A glutamine stands on a strand beside a patch of nonpolar side chains in the Stress responsive A/B Barrel Domain of Propionispira arboris, the target of the 88-residue helical minibinder described here. All structures and effects on binding come from computational prediction, with none measured in a laboratory.

Target sequence: MIVNNVLLKLKNQDKNNINKAQGVLLSMKGKINILQDIQVEENVRPGKSTYDLLLITKYASLEDLDAYLTHPAHLEVAKYIGGVLDTQASFCYEIK

Starting binder: SEEEVVEAAADVLIELERAGKREAAARAIRRANDEAESEEEAGYAGGVLWAVLQGGTRARFRKVLAELFRGEEEELRRLLEELRREQQ

Backbone model:
């Protein structure tokens, strides 16, 4: 199983903006068959240099992760996220 | 044609990615997003930005561009122009 972790830092780190981005990310739930799990967690210790959201996604394979990245439901979310995102970091690992 | 512009933009994106210039590609796309005349137009650039930040292959970049800019050749040409400035 593949687990992808993406930390997102928004241009505007107000709580309302973070909550909206969280909801937009969660809107993919149930729409992408190869996306086995999705979690979007809010940072409970925010600061000026911290990330705001942690996106955790799970797939059967790297091929399924690649299919997720081009899936129409993901691309609709990307239209919004790309406009509000300051920086991100990612870490993808496998569970055997 | 729109297909030709998609292919050209994909070529520039993968060239920048392979050259280790992902941040330069991201800057060009962000400029296109900031200069957009509507929320719909901004959304196209935003989608490409997030796809580029994930890294990728030419095939993935092409597919993202073709899907996001379907029927939006003029917007894609503007993005291509910005991307080409980062090749200089």
């Amino acid at each position: 199983m593949i687990v992808n972790n993406v930390l997102l830092k928004l241009k505007n780190q107000d709580k309302n903006n973070i909550n909206k981005a969280q909801g937009v990310l969660l809107s993919m739930k149930g729409k992408i068959n190869i996306l086995q799990d999705i979690q979007v967690e809010e940072n409970v210790r925010p600061g000026k240099s911290t990330y705001d959201l942690l996106l955790i996604t799970k797939y059967a394979s790297l091929e399924d992760l690649d299919a997720y990245l081009t899936h129409p439901a993901h691309l609709e979310v990307a239209k919004y996220i790309g406009g509000v995102l300051d920086t991100q970091a990612s870490f993808c690992y496998e569970i055997k | 044609s729109e297909e030709e512009v998609v292919e050209a933009a994909a070529d520039v994106l993968i060239e920048l990615e392979r050259a280790g210039k992902r941040e330069a590609a991201a800057r060009a796309i962000r400029r296109a997003n900031d200069e957009a005349e509507s929320e719909e137009e901004a959304g196209y650039a935003g989608g490409v930005l997030w796809a580029v930040l994930q890294g990728g292959t030419r095939a993935r970049f092409r597919k993202v561009l073709a899907e996001l800019f379907r029927g939006e050749e003029e917007e894609l040409r503007r993005l291509l122009e910005e991307l080409r400035r980062e090749q200089q």

That glutamine, target Gln88, hydrogen-bonds with binder Trp50, whose ring lies among target Leu8, Leu25, Leu55, His74, Ala78 and Ile81. Binder Arg30 hydrogen-bonds to the backbone of target Leu85 and Asp86, while binder helix 4 runs along the target's helical surface from Asp66 to Lys79. Each mutant is made from the parent sequence, meaning the best binder so far.

Versus the parent sequence, the p.Leu53Ala mutant is probably a much weaker binder. Alanine on helix 3 still meets target Gln88, as leucine does, but binder Arg30 loses its bond to target Leu85 and binder Trp50 leaves target His74. Leucine's bulk may keep the surrounding interface seated.

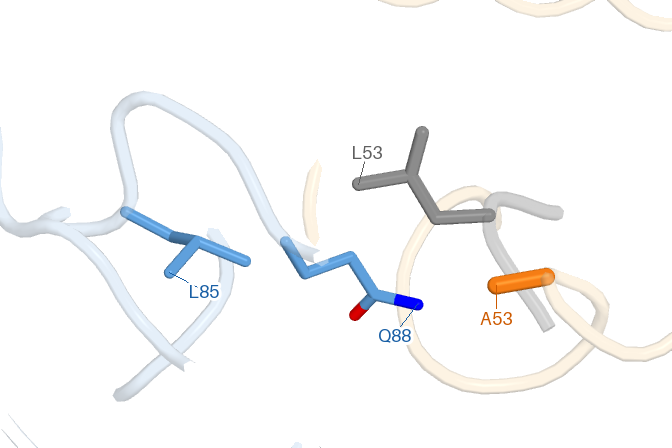
The p.Leu53Ala edit beside target Leu85 and Gln88, with the old side chain gray, the new one orange and target residues blue. Only one of the repeated predictions is pictured each time, with dashes for its possible hydrogen bonds; only those that persist from model to model count as bonds in the text.

Against the parent sequence, p.Gly43Lys is predicted to leave a poorer binder. Glycine on helix 3 only grazes target Lys79, whereas lysine rests against it, plausibly bringing like charges too close.

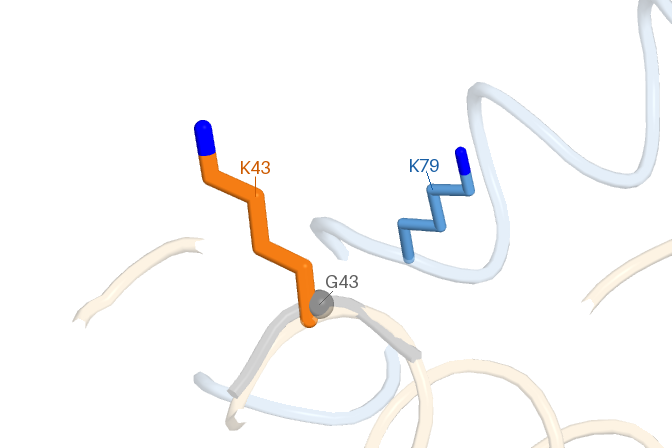
The p.Gly43Lys edit beside target Lys79.

For p.Gly43Gln with p.Leu53Asp, the computed consequence is a large loss in binding. Glutamine reaches target Lys79 and aspartate hydrogen-bonds to target Gln88 and Ser90, but the binder shifts and gives up its Arg30 bond to target Leu85. The new polar contacts apparently fail to offset the disturbance.

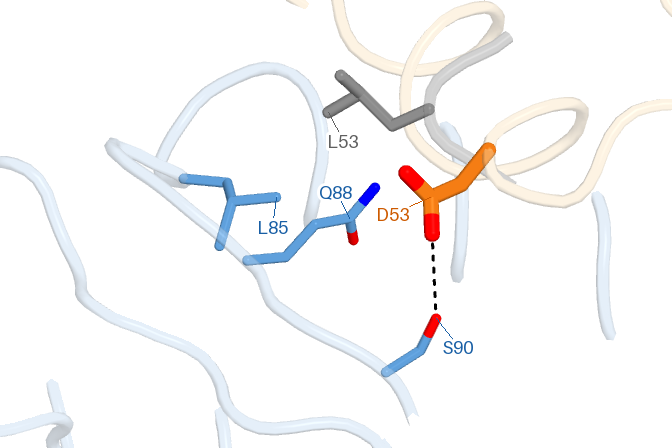
The p.Leu53Asp edit with target Leu85, Gln88 and Ser90.

With p.Leu49Pro and p.Arg60Gln, binding is expected to be far looser than the parent's. On helix 4, the salt bridge to target Asp66 becomes a neutral hydrogen bond. Proline drops leucine's contact with target Gly82 and may distort helix 3, while binder Arg30 and Trp50 lose their hydrogen bonds to the target. Neither edit can be blamed separately.

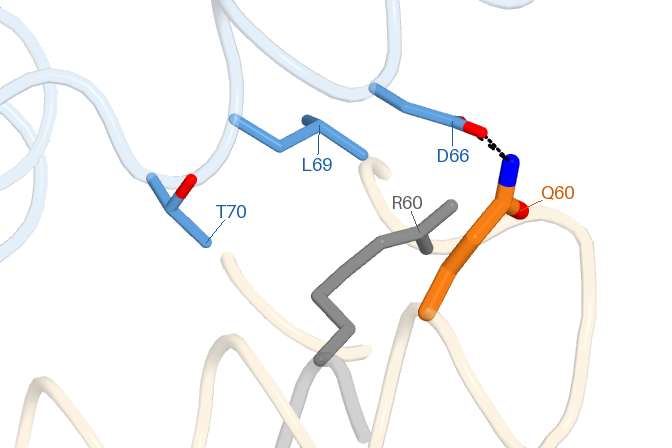
The p.Arg60Gln edit with target Asp66, Leu69 and Thr70.

Compared with the parent, p.Arg30Met is modelled as much the weaker binder. Arginine reaches from helix 2 to the backbone of target Leu85 and Asp86, despite the nearby positive charge of target Lys11. Methionine's side chain cannot donate those hydrogen bonds and finds no lasting contact, which probably explains the loss.

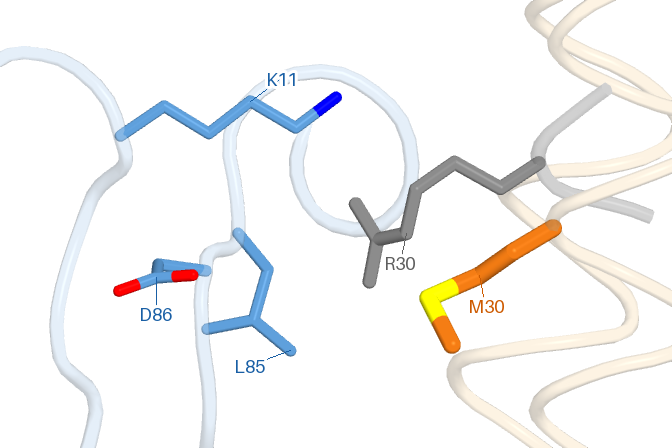
The p.Arg30Met edit near target Lys11, Leu85 and Asp86.

The p.Ala28Leu edit is predicted to leave a far poorer binder than the parent. This helix 2 alanine has no stable contact with the target, and the mutant cannot be placed reliably. Leucine might disrupt the binder's own packing, but the contacts cannot say.

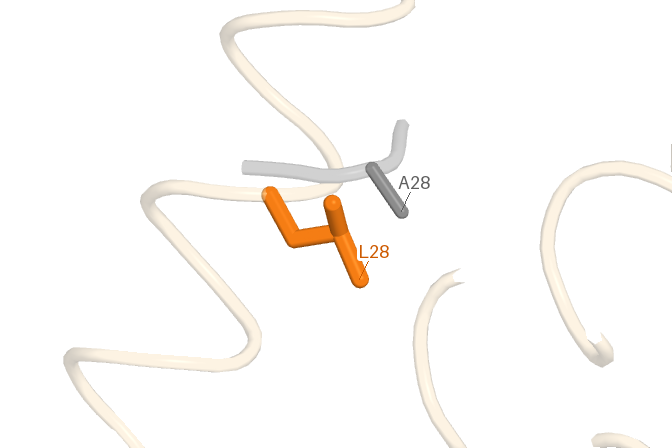
The p.Ala28Leu edit, with no target residue near enough to draw.

For p.Leu53Asp alone, the predicted consequence is a loss in binding. Aspartate stays against target Gln88 without hydrogen-bonding to it, and the same contacts lapse as with alanine, including those to target Leu85 and His74. A charged group seems a poor substitute for leucine's nonpolar surface.

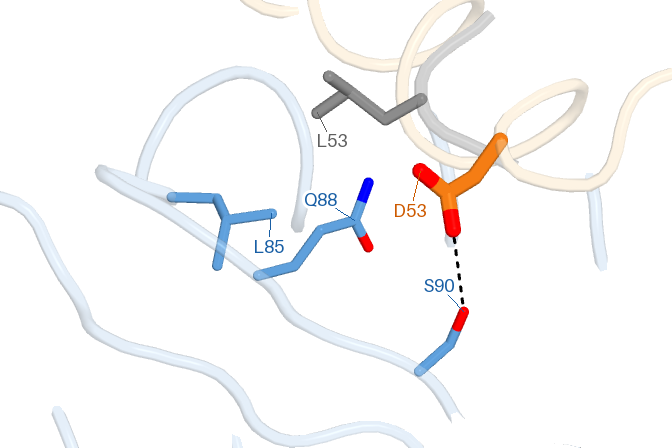
The p.Leu53Asp edit beside target Leu85, Gln88 and Ser90.

With p.Gly47Ala, binding is expected to be tighter than the parent's. Glycine on helix 3 scarcely reaches target Ala78 and Lys79, while alanine nestles against both. The methyl group probably fills a small gap and may also steady the helix. The edit joins the parent sequence.

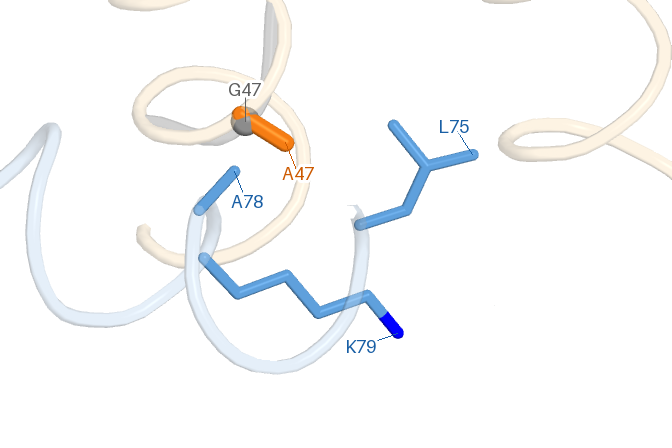
The p.Gly47Ala edit with target Leu75, Ala78 and Lys79.

Versus this new parent, p.Gly43Trp is modelled as a much weaker binder. The ring lies against target Lys79, which glycine only brushes, and binder Glu67 loses touch with target Pro72. Since uncharged tryptophan suffers as well as lysine, limited room may matter more here than charge.

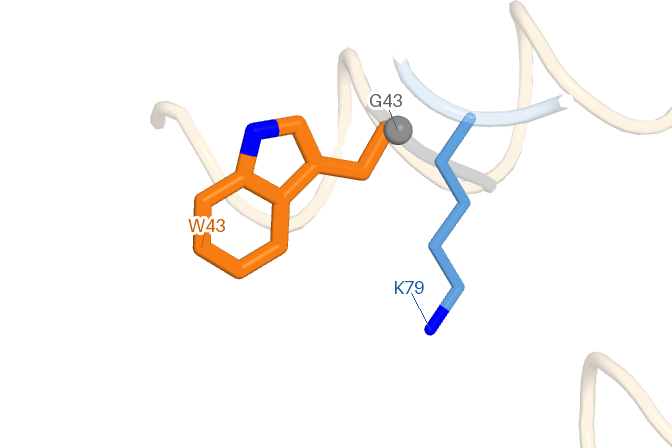
The p.Gly43Trp edit beside target Lys79.

Against the parent, p.Asn33Ile is predicted to give a better binder. Asparagine on helix 2 skims target Lys11 and Gly83, and isoleucine only skims target Gly82, so the contacts do not explain the gain. Isoleucine may simply suit the helix better. This edit is carried forward.

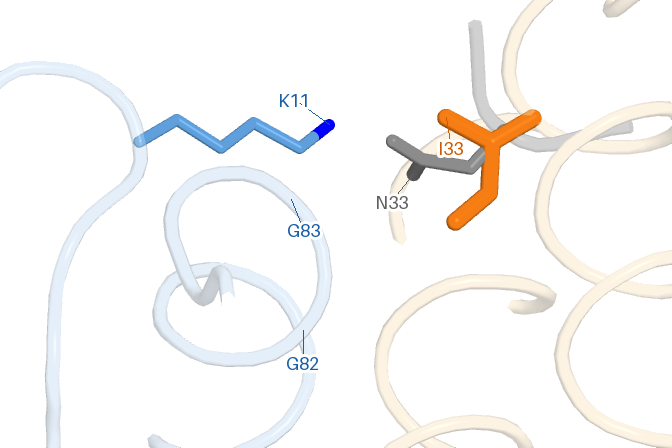
The p.Asn33Ile edit near target Lys11, Gly82 and Gly83.

For p.Trp50Met, the computed consequence is a large loss in binding. Methionine on helix 3 touches target Ala78, Ile81 and Gly82, but gives up target Leu8, Leu25, Leu55 and His74, along with the hydrogen bond to Gln88. A slender chain apparently cannot replace a broad ring that both fills the pocket and offers an NH donor.

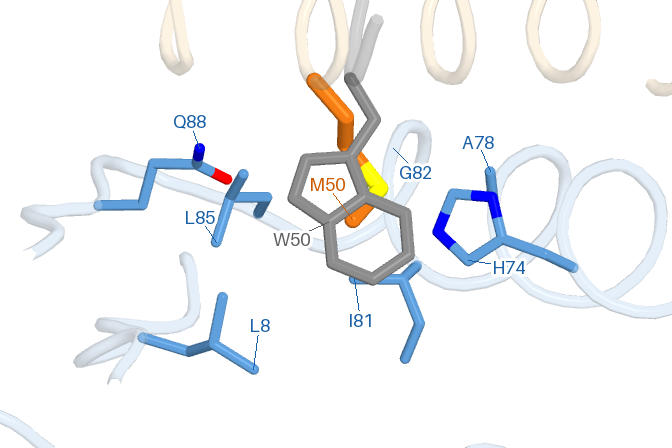
The p.Trp50Met edit among target Leu8, His74, Ala78, Ile81, Gly82, Leu85 and Gln88.

With p.Leu53Gln, binding is expected to be far looser than the parent's. Contact with target Gln88 persists, but binder Arg30 again loses target Leu85, and binder Val64 leaves target Leu75. Taken with alanine and aspartate, this suggests that the position needs both bulk and nonpolar character.

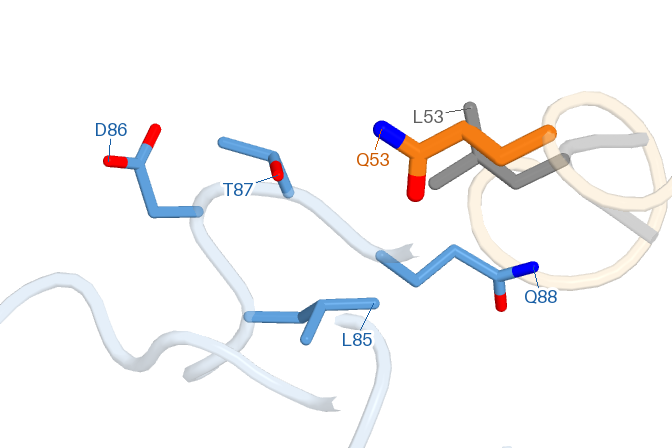
The p.Leu53Gln edit with target Leu85, Asp86, Thr87 and Gln88.

Beside the parent, p.Arg30Val is modelled as much the weaker binder. Short, nonpolar valine makes no sustained contact with the target. As with methionine, the likely cost is arginine's bonding to the backbone of target Leu85 and Asp86.

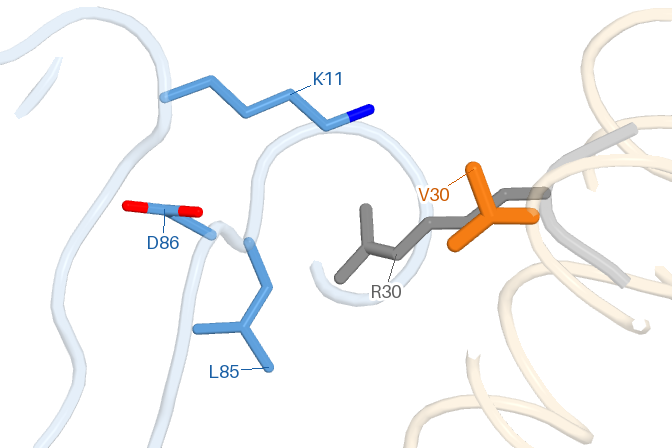
The p.Arg30Val edit near target Lys11, Leu85 and Asp86.

Together, p.Leu16Phe and p.Tyr44His are predicted to give a better binder than the parent. Position 16 on helix 1 has no settled target contact before or after, and histidine on helix 3 leans on target Lys79 as tyrosine does. Binder Arg60 picks up target Thr70, while binder Leu68 leaves target Leu75. Neither edit can take sole credit, and both enter the parent sequence.

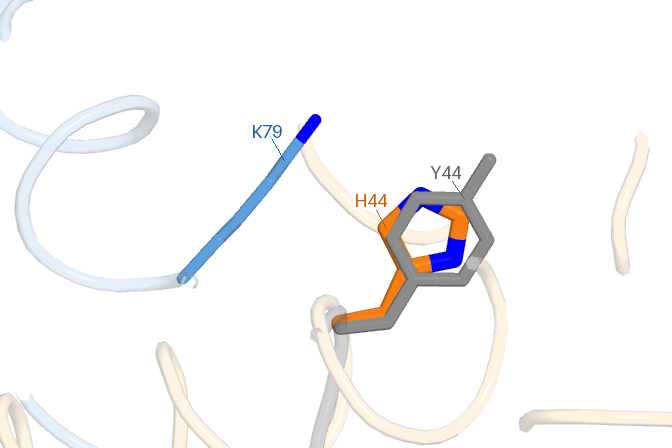
The p.Tyr44His edit beside target Lys79.

For p.His44Ile, the prediction is essentially no difference in binding. Isoleucine keeps only a glancing contact with target Lys79, suggesting that close packing by a ring is dispensable here. The parent retains histidine.

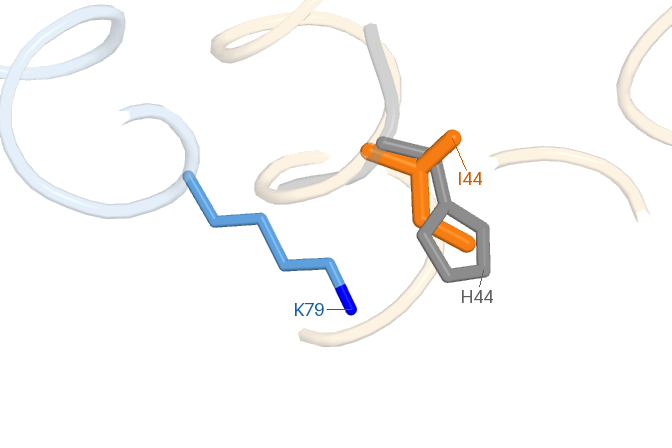
The p.His44Ile edit beside target Lys79.

With p.Arg30Val and p.Ala47Ser, binding is expected to be far looser than the parent's. The edits replace the arginine that bonds to the target backbone and the alanine beside target Ala78 and Lys79. No trustworthy arrangement emerges, so the new contacts are unknown, though the valine edit is already damaging alone.

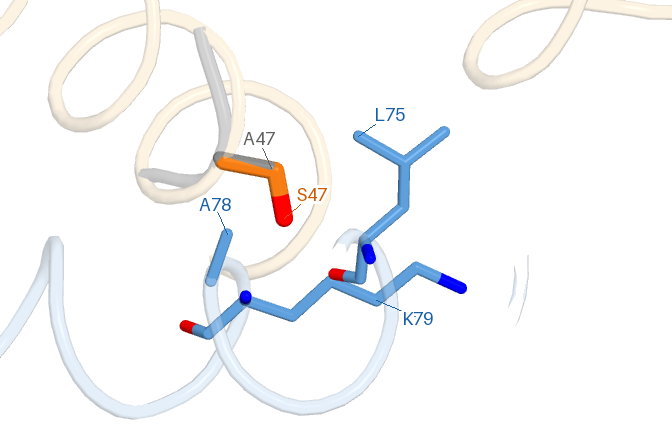
The p.Ala47Ser edit, overlaid on the earlier design's pose, with target Leu75, Ala78 and Lys79.

Versus the parent, the mutant combining p.Arg30Lys and p.Ala47Ser is modelled as the weaker binder. Lysine keeps the backbone bond to target Asp86 but loses Leu85. Serine preserves alanine's contacts and hydrogen-bonds to the backbone of target Leu75. Lysine may partly stand in for arginine's forked tip, although the effects of the edits are not separated.

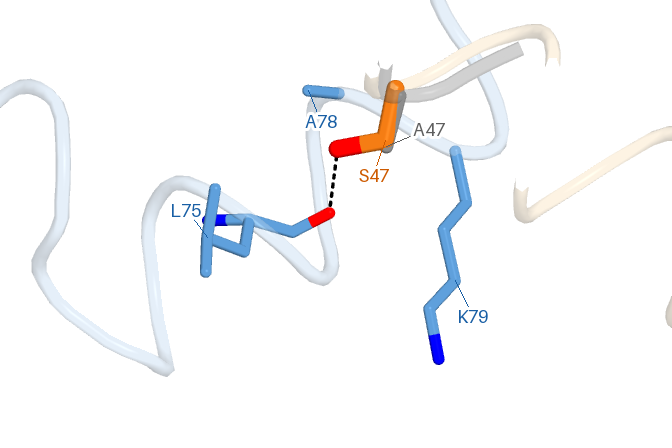
The p.Ala47Ser edit with target Leu75, Ala78 and Lys79.

Against the parent, p.Gln54Arg is predicted to leave binding about unchanged. Glutamine on helix 3 lightly touches target Leu69, His74 and Gln88, whereas arginine lies against Leu69 and hydrogen-bonds to His74. Binder Trp50 and Arg60 lose target His74 and Thr70, respectively, perhaps cancelling the benefit. The edit is not kept.

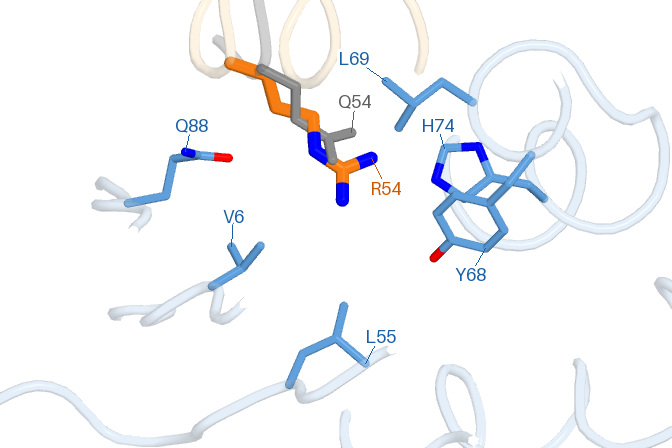
The p.Gln54Arg edit among target Val6, Leu55, Tyr68, Leu69, His74 and Gln88.

The best design overall carries p.Leu16Phe, p.Asn33Ile, p.Tyr44His and p.Gly47Ala. It is predicted to bind far better than the starting binder, and its interface is modelled with confidence.

Final binder: SEEEVVEAAADVLIEFERAGKREAAARAIRRAIDEAESEEEAGHAGAVLWAVLQGGTRARFRKVLAELFRGEEEELRRLLEELRREQQ

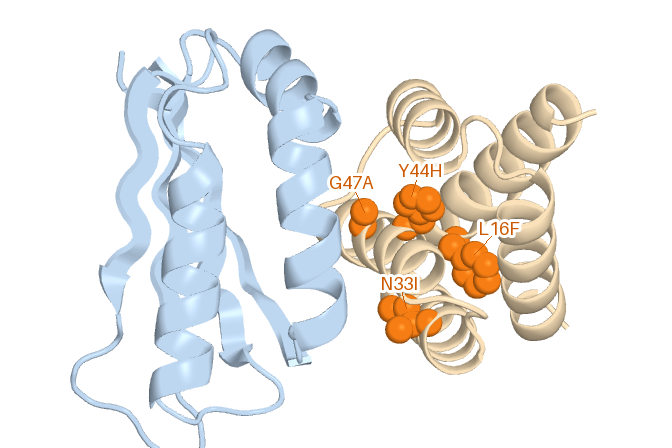
The whole final complex, with the target pale blue, the binder pale orange and side chains that differ from the start as orange spheres.

For this target, the predictions favor a binder with tryptophan at 50 to fill the nonpolar pocket and bond to target Gln88, arginine at 30 to reach the backbone of target Leu85 and Asp86, and bulky, nonpolar leucine at 53. Facing target Lys79, they favor small binder residues: alanine at 47 and glycine at 43. Binder position 44 accepts histidine or isoleucine about equally. Isoleucine at 33 helps for unclear reasons, and phenylalanine at 16 is supported only as part of a pair.

On binder helix 4, Arg60 forms a salt bridge with target Asp66, Lys63 meets target Thr70, and Val64 and Glu67 cover target Leu75, though none is tested alone. The predictions argue against nonpolar replacements at binder position 30, a slimmer side chain at 50, small or polar ones at 53, added bulk at 28 or 43, and possibly proline within helix 3. They give little reason to add a hydrogen bond at the expense of these established contacts.